Researcher: The target's only tryptophan sits in a helix at the binding site. The protein is a tail assembly chaperone E/41/14-like protein from Caballeronia, possibly a single domain, and the binder is a 66-residue minibinder.

Target: MSETKTFTLKKPVTIGKEDAARTFDQFVMREPIAGEFEEAEKLGRKYGYDVALVSIVSGVPVDAIDLMGVTMVDAAMDFVATFTPEDMGTASVQDEKRLELRVPAKIGSGDDAPTYAVMNLSEPTNLQRRKANEAGGPWATVVSLVSRNAQIPLGAVRSMCARDFLEASQFYAGFQRRHDANAND

Starting binder: MTPEERRKRRRRLFMRGSGLAIDLYSEGLSRAEVEREVREAIRDTADPEDVPYLVAVVERLIFPFD

A model of the two together, with the target as the first chain:
Amino acid sequence: MSETKTFTLKKPVTIGKEDAARTFDQFVMREPIAGEFEEAEKLGRKYGYDVALVSIVSGVPVDAIDLMGVTMVDAAMDFVATFTPEDMGTASVQDEKRLELRVPAKIGSGDDAPTYAVMNLSEPTNLQRRKANEAGGPWATVVSLVSRNAQIPLGAVRSMCARDFLEASQFYAGFQRRHDANAND
Amino acid sequence: MTPEERRKRRRRLFMRGSGLAIDLYSEGLSRAEVEREVREAIRDTADPEDVPYLVAVVERLIFPFD
Repeated sequence: MSETKTFTLKKPVTIGKEDAARTFDQFVMREPIAGEFEEAEKLGRKYGYDVALVSIVSGVPVDAIDLMGVTMVDAAMDFVATFTPEDMGTASVQDEKRLELRVPAKIGSGDDAPTYAVMNLSEPTNLQRRKANEAGGPWATVVSLVSRNAQIPLGAVRSMCARDFLEASQFYAGFQRRHDANAND
Repeated sequence: MTPEERRKRRRRLFMRGSGLAIDLYSEGLSRAEVEREVREAIRDTADPEDVPYLVAVVERLIFPFD
């Protein structure tokens, strides 16, 4: 069973008017998938990233999450953080990584969808890095880079669980950091 | 604190730092500007021993940038 957590509001929030009003008194969080991080950076341009991610993962409309107290959203993000690999703050020094997925990645939700249990990551080429950068955001770049580098369809990459996706992100970040951070210092 | 408590705290810091960095990037700040703003935002509110960790997270997250 996938781990979930229910957050119950002390004061329900309501969005909409009159007959279209909707009231929310709880929401459920779970481990995000890569596509949800990518979507949250886009929606977050209006609402902030944390509000956007909580909305996307919980399925509660973003306007309802936006009306909740800051500590509620923070608590939800603390739960999401439990799906972060332990060593995210350390540099990777690997030339290649055979990433064995905790949950097989797949296109769509059908039982017959193609699945991927392993992604073979390597040092990105300059072309792969340039094309991935055209994606328009940090998580979107990682999604595009994994897809191009491991030769996995975007839809499958977007289905990666957070822990697997963040391990891939950490692997690629190891090739960039020193050149970019110190280029003009 | 215990090693496990430190790891849990650092996971929370990673997730929150990532959100801050993404929000700053969305405002059009450069990598250097995001790094500066993250250092400013956490100087007064985070445990001093975690500041280098959060900075490193931001540097790794904004990969690459304009």

Modeller: Every structure and outcome here is computed, and no binding has been measured.

Researcher: Binder substitution p.Phe14Tyr: good idea or bad idea for binding?

Modeller: Neither, really. Predicted binding holds steady, so the starting design remains the current lead. In the binder's first helix, Phe14 lies against target Thr84, Met88 and Leu166. Tyrosine loses Leu166 but keeps the others, so the added hydroxyl seems tolerated.

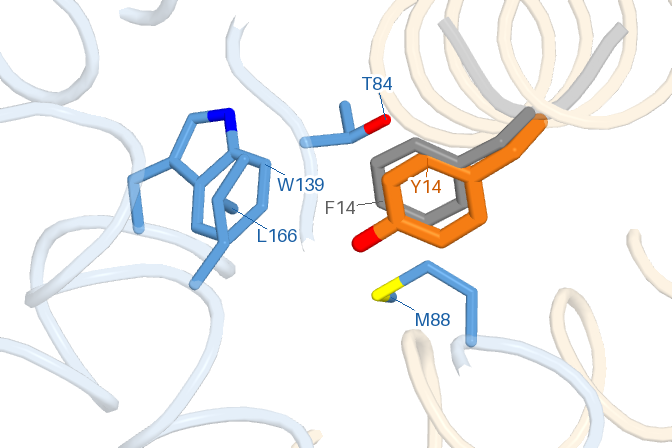
The p.Phe14Tyr substitution near target Thr84, Met88 and Leu166, with the old side chain gray, the new one orange and target residues blue. Only one of the repeated predictions is pictured each time, with dashes for its possible hydrogen bonds; a bond that most other predictions lack is treated as absent in the text.

Researcher: Assume p.Arg11Tyr + p.Phe63Ala were introduced. Is binding predicted to drop?

Modeller: Yes, sharply, and the model cannot place the binder reliably. Binder Arg11 had a salt bridge to target Glu86 and a hydrogen bond to the Thr84 backbone, while Phe63, in the binder's tail, met target Leu145, Tyr172 and Gln176. Losing either the charge or the ring could be responsible.

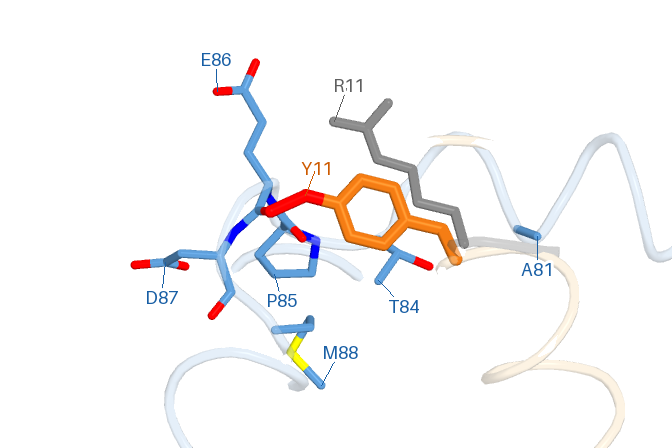
The p.Arg11Tyr substitution near target Ala81, Thr84 and Glu86.

Researcher: Would you expect p.Asp23Asn + p.Tyr25Trp + p.Ile62Val to destabilise the complex?

Modeller: No, predicted stability stays about the same, and the lead stands. Asparagine keeps the hydrogen bond from position 23 to the backbone of target Tyr49. Tryptophan extends the contact at 25 from target Pro138 to Arg45, Gly136 and Gly137. Either side chain at 62 only grazes the target.

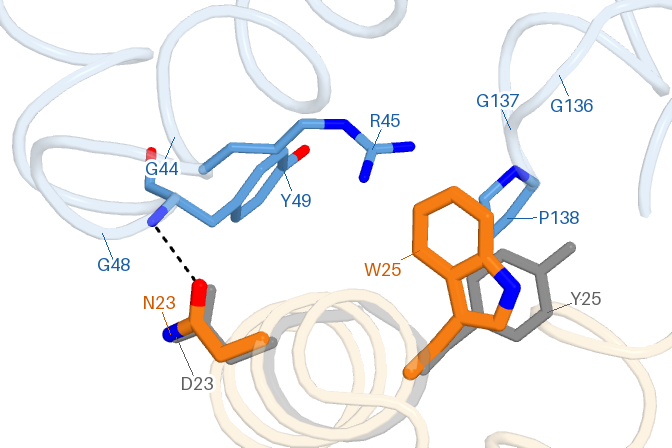
The p.Tyr25Trp and p.Asp23Asn substitutions near target Arg45, Tyr49 and Pro138.

Researcher: Tell me whether p.Gly19Tyr + p.Ser26Asp + p.Phe63Tyr tends to improve or spoil binding.

Modeller: It is predicted to spoil it badly, leaving no trustworthy arrangement. Binder Gly19 skimmed target Tyr49 and Asp50, and Ser26 skimmed Glu41 and Arg45. A ring at 19 might not fit, a charge at 26 might repel Glu41, or a hydroxyl at 63 might suit target Leu145 poorly. This design cannot separate those possibilities.

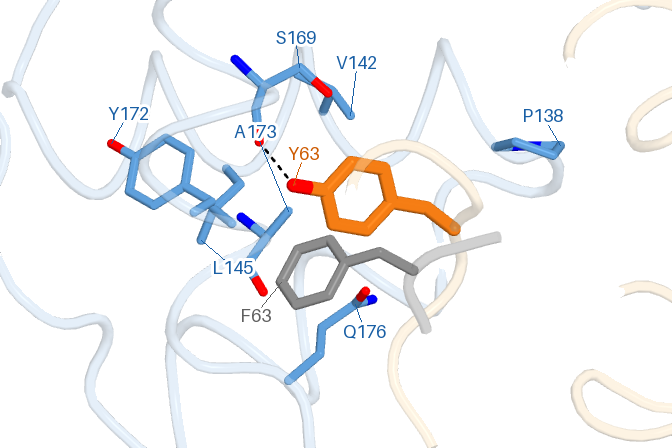
The p.Phe63Tyr substitution near target Leu145, Tyr172 and Gln176.

Researcher: Is p.Asp23Trp a good or bad idea?

Modeller: Bad idea; predicted binding drops. The hydrogen bond to target Tyr49 disappears, tryptophan finds no lasting partner, and binder Ile22 loses target Trp139. New contacts elsewhere don't compensate. Since asparagine kept that bond, position 23 probably needs a small polar side chain.

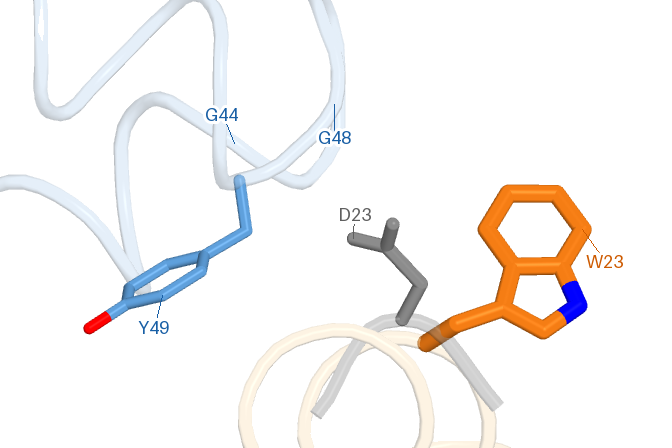
The p.Asp23Trp substitution near target Gly44, Gly48 and Tyr49.

Researcher: Suppose p.Tyr25Trp comes alone. Is binding predicted to drop?

Modeller: No, it's predicted to rise, and this becomes the current lead. Tyrosine reached only target Pro138, whereas tryptophan also covers Gly136 and Gly137. Glycines leave the backbone exposed, which plausibly suits a broad, flat ring. Binder Asp23 also gains target Gly48. The accompanying substitutions may have masked this benefit earlier.

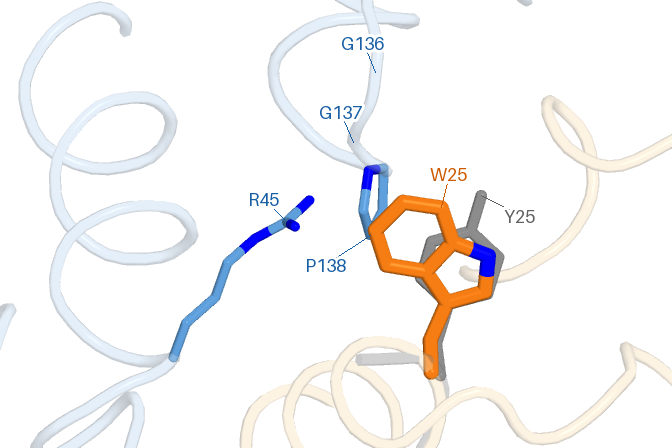
The p.Tyr25Trp substitution near target Gly136, Gly137 and Pro138.

Researcher: Would p.Phe14Met + p.Arg31Glu + p.Leu61Ala destabilise the complex?

Modeller: Yes, it is likely destabilised, so these are dropped. Methionine at 14 loses target Leu166, though tyrosine did so harmlessly. Position 31, in the second helix, loses its faint contact with target Gln176 and Arg177. In the third helix, alanine gives up Leu61's hydrophobic contact with target Trp139, making a backbone hydrogen bond to Ser169 instead. That lost packing is a plausible cause, but it isn't isolated.

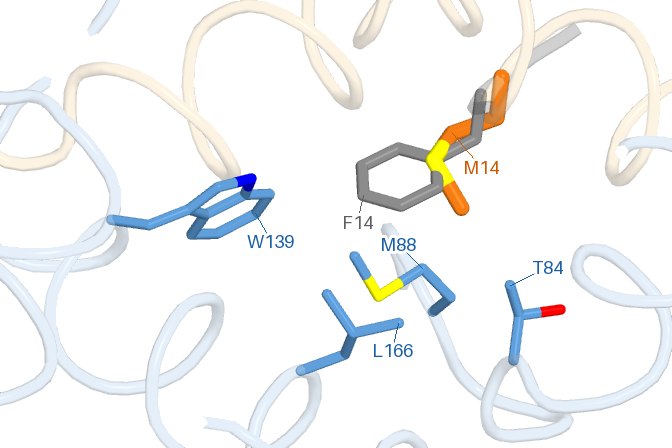
The p.Phe14Met substitution near target Thr84, Met88 and Leu166.

Researcher: Does p.Asp47Leu + p.Tyr53Met + p.Val57Leu tend to improve or spoil binding?

Modeller: It is predicted to improve it, and all three enter the current lead. In the third helix, Val57 hardly reached target Met88, while the longer leucine settles against it. Met53 keeps tyrosine's contact with target Gly89, and loop position 47 stays uninvolved. Binder Arg11 also gains hydrogen bonds to target Thr82 and Thr84. Better hydrophobic packing may help, but the credit belongs to the set.

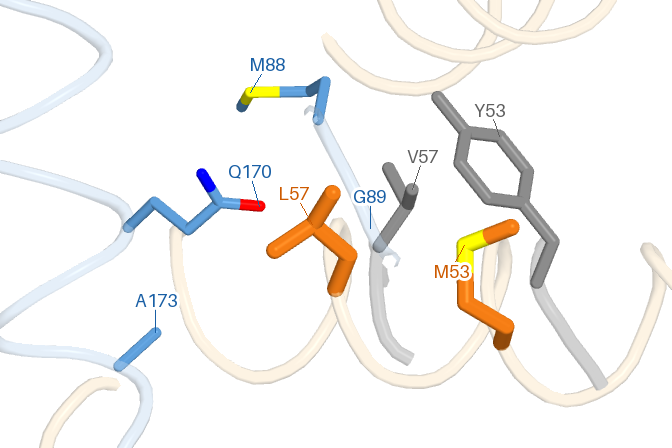
The p.Val57Leu and p.Tyr53Met substitutions near target Met88 and Gly89.

Researcher: And p.Ala21Gly + p.Arg60Lys: good idea or bad?

Modeller: Good idea; predicted affinity rises, and both are carried forward. Position 21 has no persistent target contact either way. Lys60 keeps arginine's contacts with target Ala173 and Gln176 and, though still positive, avoids its close approach to target Arg178. Binder Phe65 newly meets target Pro124, Phe175 and Gln176. Reduced repulsion or a better seated tail could contribute.

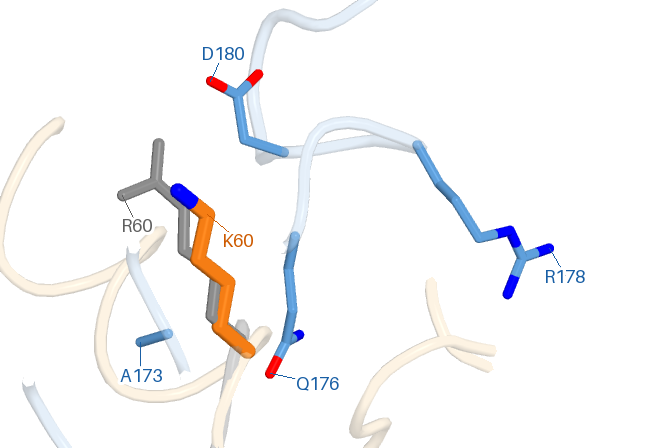
The p.Arg60Lys substitution near target Ala173, Gln176 and Arg178.

Researcher: Assume p.Arg11Gln were introduced. Is binding predicted to drop?

Modeller: No, it's predicted to stay level, so arginine remains. Glutamine loses target Thr82, Glu86 and Met88, but gains Ala81 and keeps the hydrogen bonds to Thr84. In this lead, hydrogen bonding seems to matter more than charge at 11.

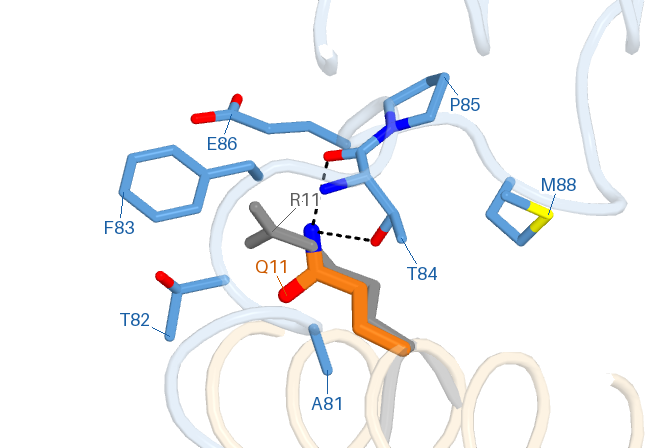
The p.Arg11Gln substitution near target Ala81, Thr84 and Glu86.

Researcher: Would you expect p.Arg7Thr + p.Lys60Arg to destabilise the complex?

Modeller: No, stability likely stays the same, and the lead is unchanged. Threonine at 7 still meets target Glu86, and arginine at 60 keeps Ala173 and Gln176. That weakens the case that lysine itself drove the earlier gain.

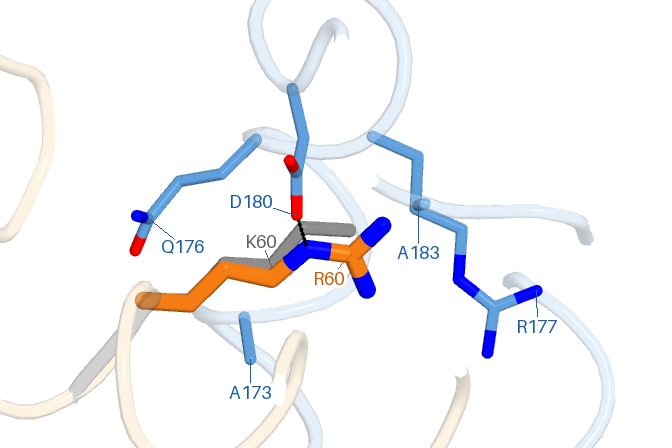
The p.Lys60Arg substitution near target Ala173 and Gln176.

Researcher: Tell me whether p.Ile22Phe + p.Asp23Trp improves or spoils binding.

Modeller: Predicted binding falls steeply, with no dependable placement of the binder. Binder Ile22 fitted against target Glu41, Tyr49 and Trp139, and Asp23 against Gly48 and Tyr49. Tryptophan at 23 already hurt alone, and a second ring beside it may worsen the crowding.

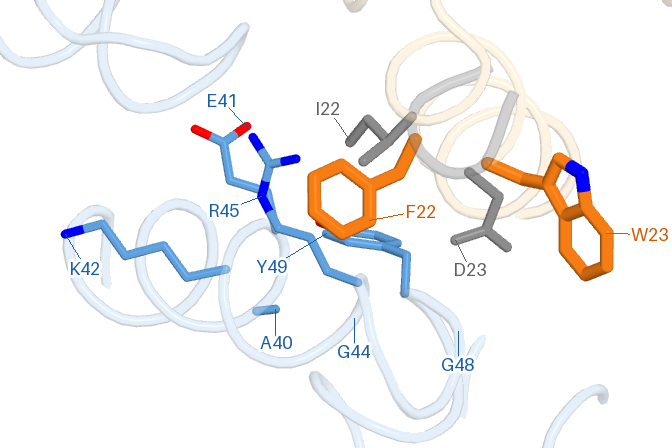
The p.Ile22Phe and p.Asp23Trp substitutions, laid onto the earlier design's pose, near target Glu41, Gly48 and Tyr49.

Researcher: Good or bad idea: p.Leu20Phe + p.Trp25Arg + p.Met53Tyr?

Modeller: Bad idea; predicted binding drops, and the lead stays. Arginine at 25 keeps only target Pro138, losing Gly136, Gly137 and Arg45, whose charge it shares. Tyrosine at 53 only brushes target Gly89, and position 20 remains out of contact. Losing the tryptophan is the likeliest cause, given its benefit alone.

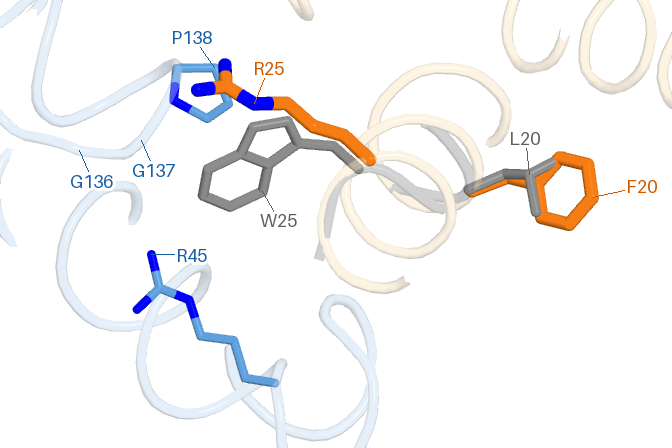
The p.Trp25Arg and p.Leu20Phe substitutions, with target Arg45, Gly136, Gly137 and Pro138.

Researcher: With p.Met15Ile, is binding predicted to drop?

Modeller: No, it's predicted to hold level, so methionine stays. Methionine reaches target Met77, Val80 and Ala81, while the shorter, branched isoleucine meets Ala81 and Thr84. Binder Arg16 gains a salt bridge to target Asp74, which may offset the lost packing.

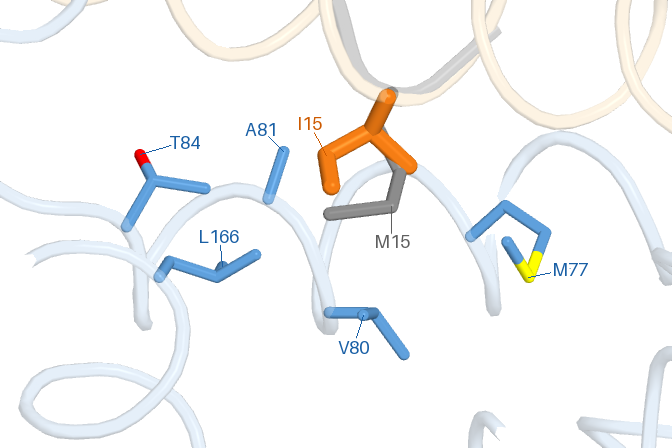
The p.Met15Ile substitution near target Met77, Val80, Ala81 and Thr84.

Researcher: Would p.Glu59Ala destabilise the complex?

Modeller: No, predicted stability is much the same, so it isn't adopted. Neither side chain at this third-helix position holds a target contact. Binder Phe65 trades target Pro124, Phe175 and Gln176 for Asn133 and Thr141, suggesting that the tail can sit in more than one way.

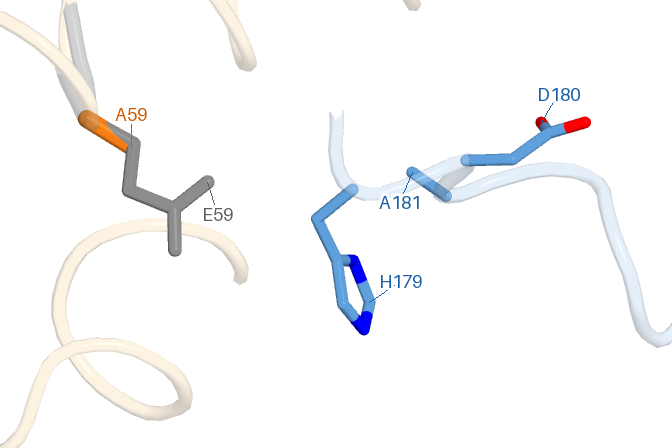
The p.Glu59Ala substitution with target His179, Asp180 and Ala181.

Researcher: Which design is best overall?

Modeller: The one carrying p.Ala21Gly + p.Tyr25Trp + p.Asp47Leu + p.Tyr53Met + p.Val57Leu + p.Arg60Lys. It is predicted to bind far better than the start, with a confidently modelled interface.

Final binder: MTPEERRKRRRRLFMRGSGLGIDLWSEGLSRAEVEREVREAIRDTALPEDVPMLVALVEKLIFPFD

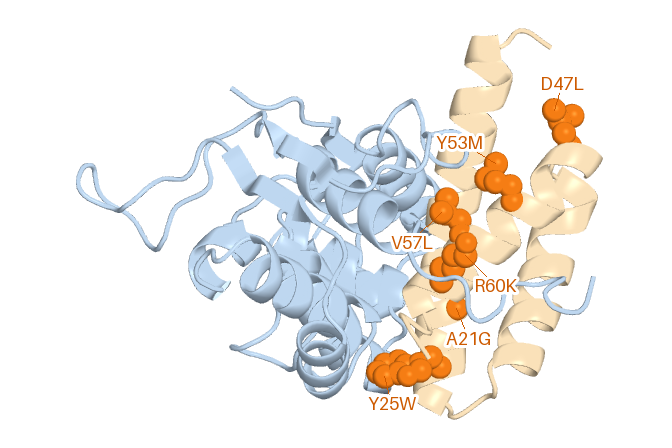
The final complex, with the target pale blue, the binder pale orange and side chains that differ from the start as orange spheres.

Researcher: What does this target want from a binder?

Modeller: The predictions favor tryptophan at binder position 25, over target Gly136 to Pro138, and a small polar residue at 23 for the Tyr49 backbone. Position 11 suits a hydrogen-bonding side chain for target Thr84, and binder Arg16 pairs with target Asp78. Less directly, they favor aliphatic side chains at 22 and 61 against target Trp139, leucine at 57 and an aromatic ring at 14 against Met88, and a hydrophobic residue at 15 against Ala81.

They disfavor tryptophan at 23, especially beside phenylalanine at 22. Bulk at 19, acid at 26, arginine at 25, alanine at 61, tyrosine at 11 and replacing Phe63 also warrant caution, though each was tested only alongside other substitutions.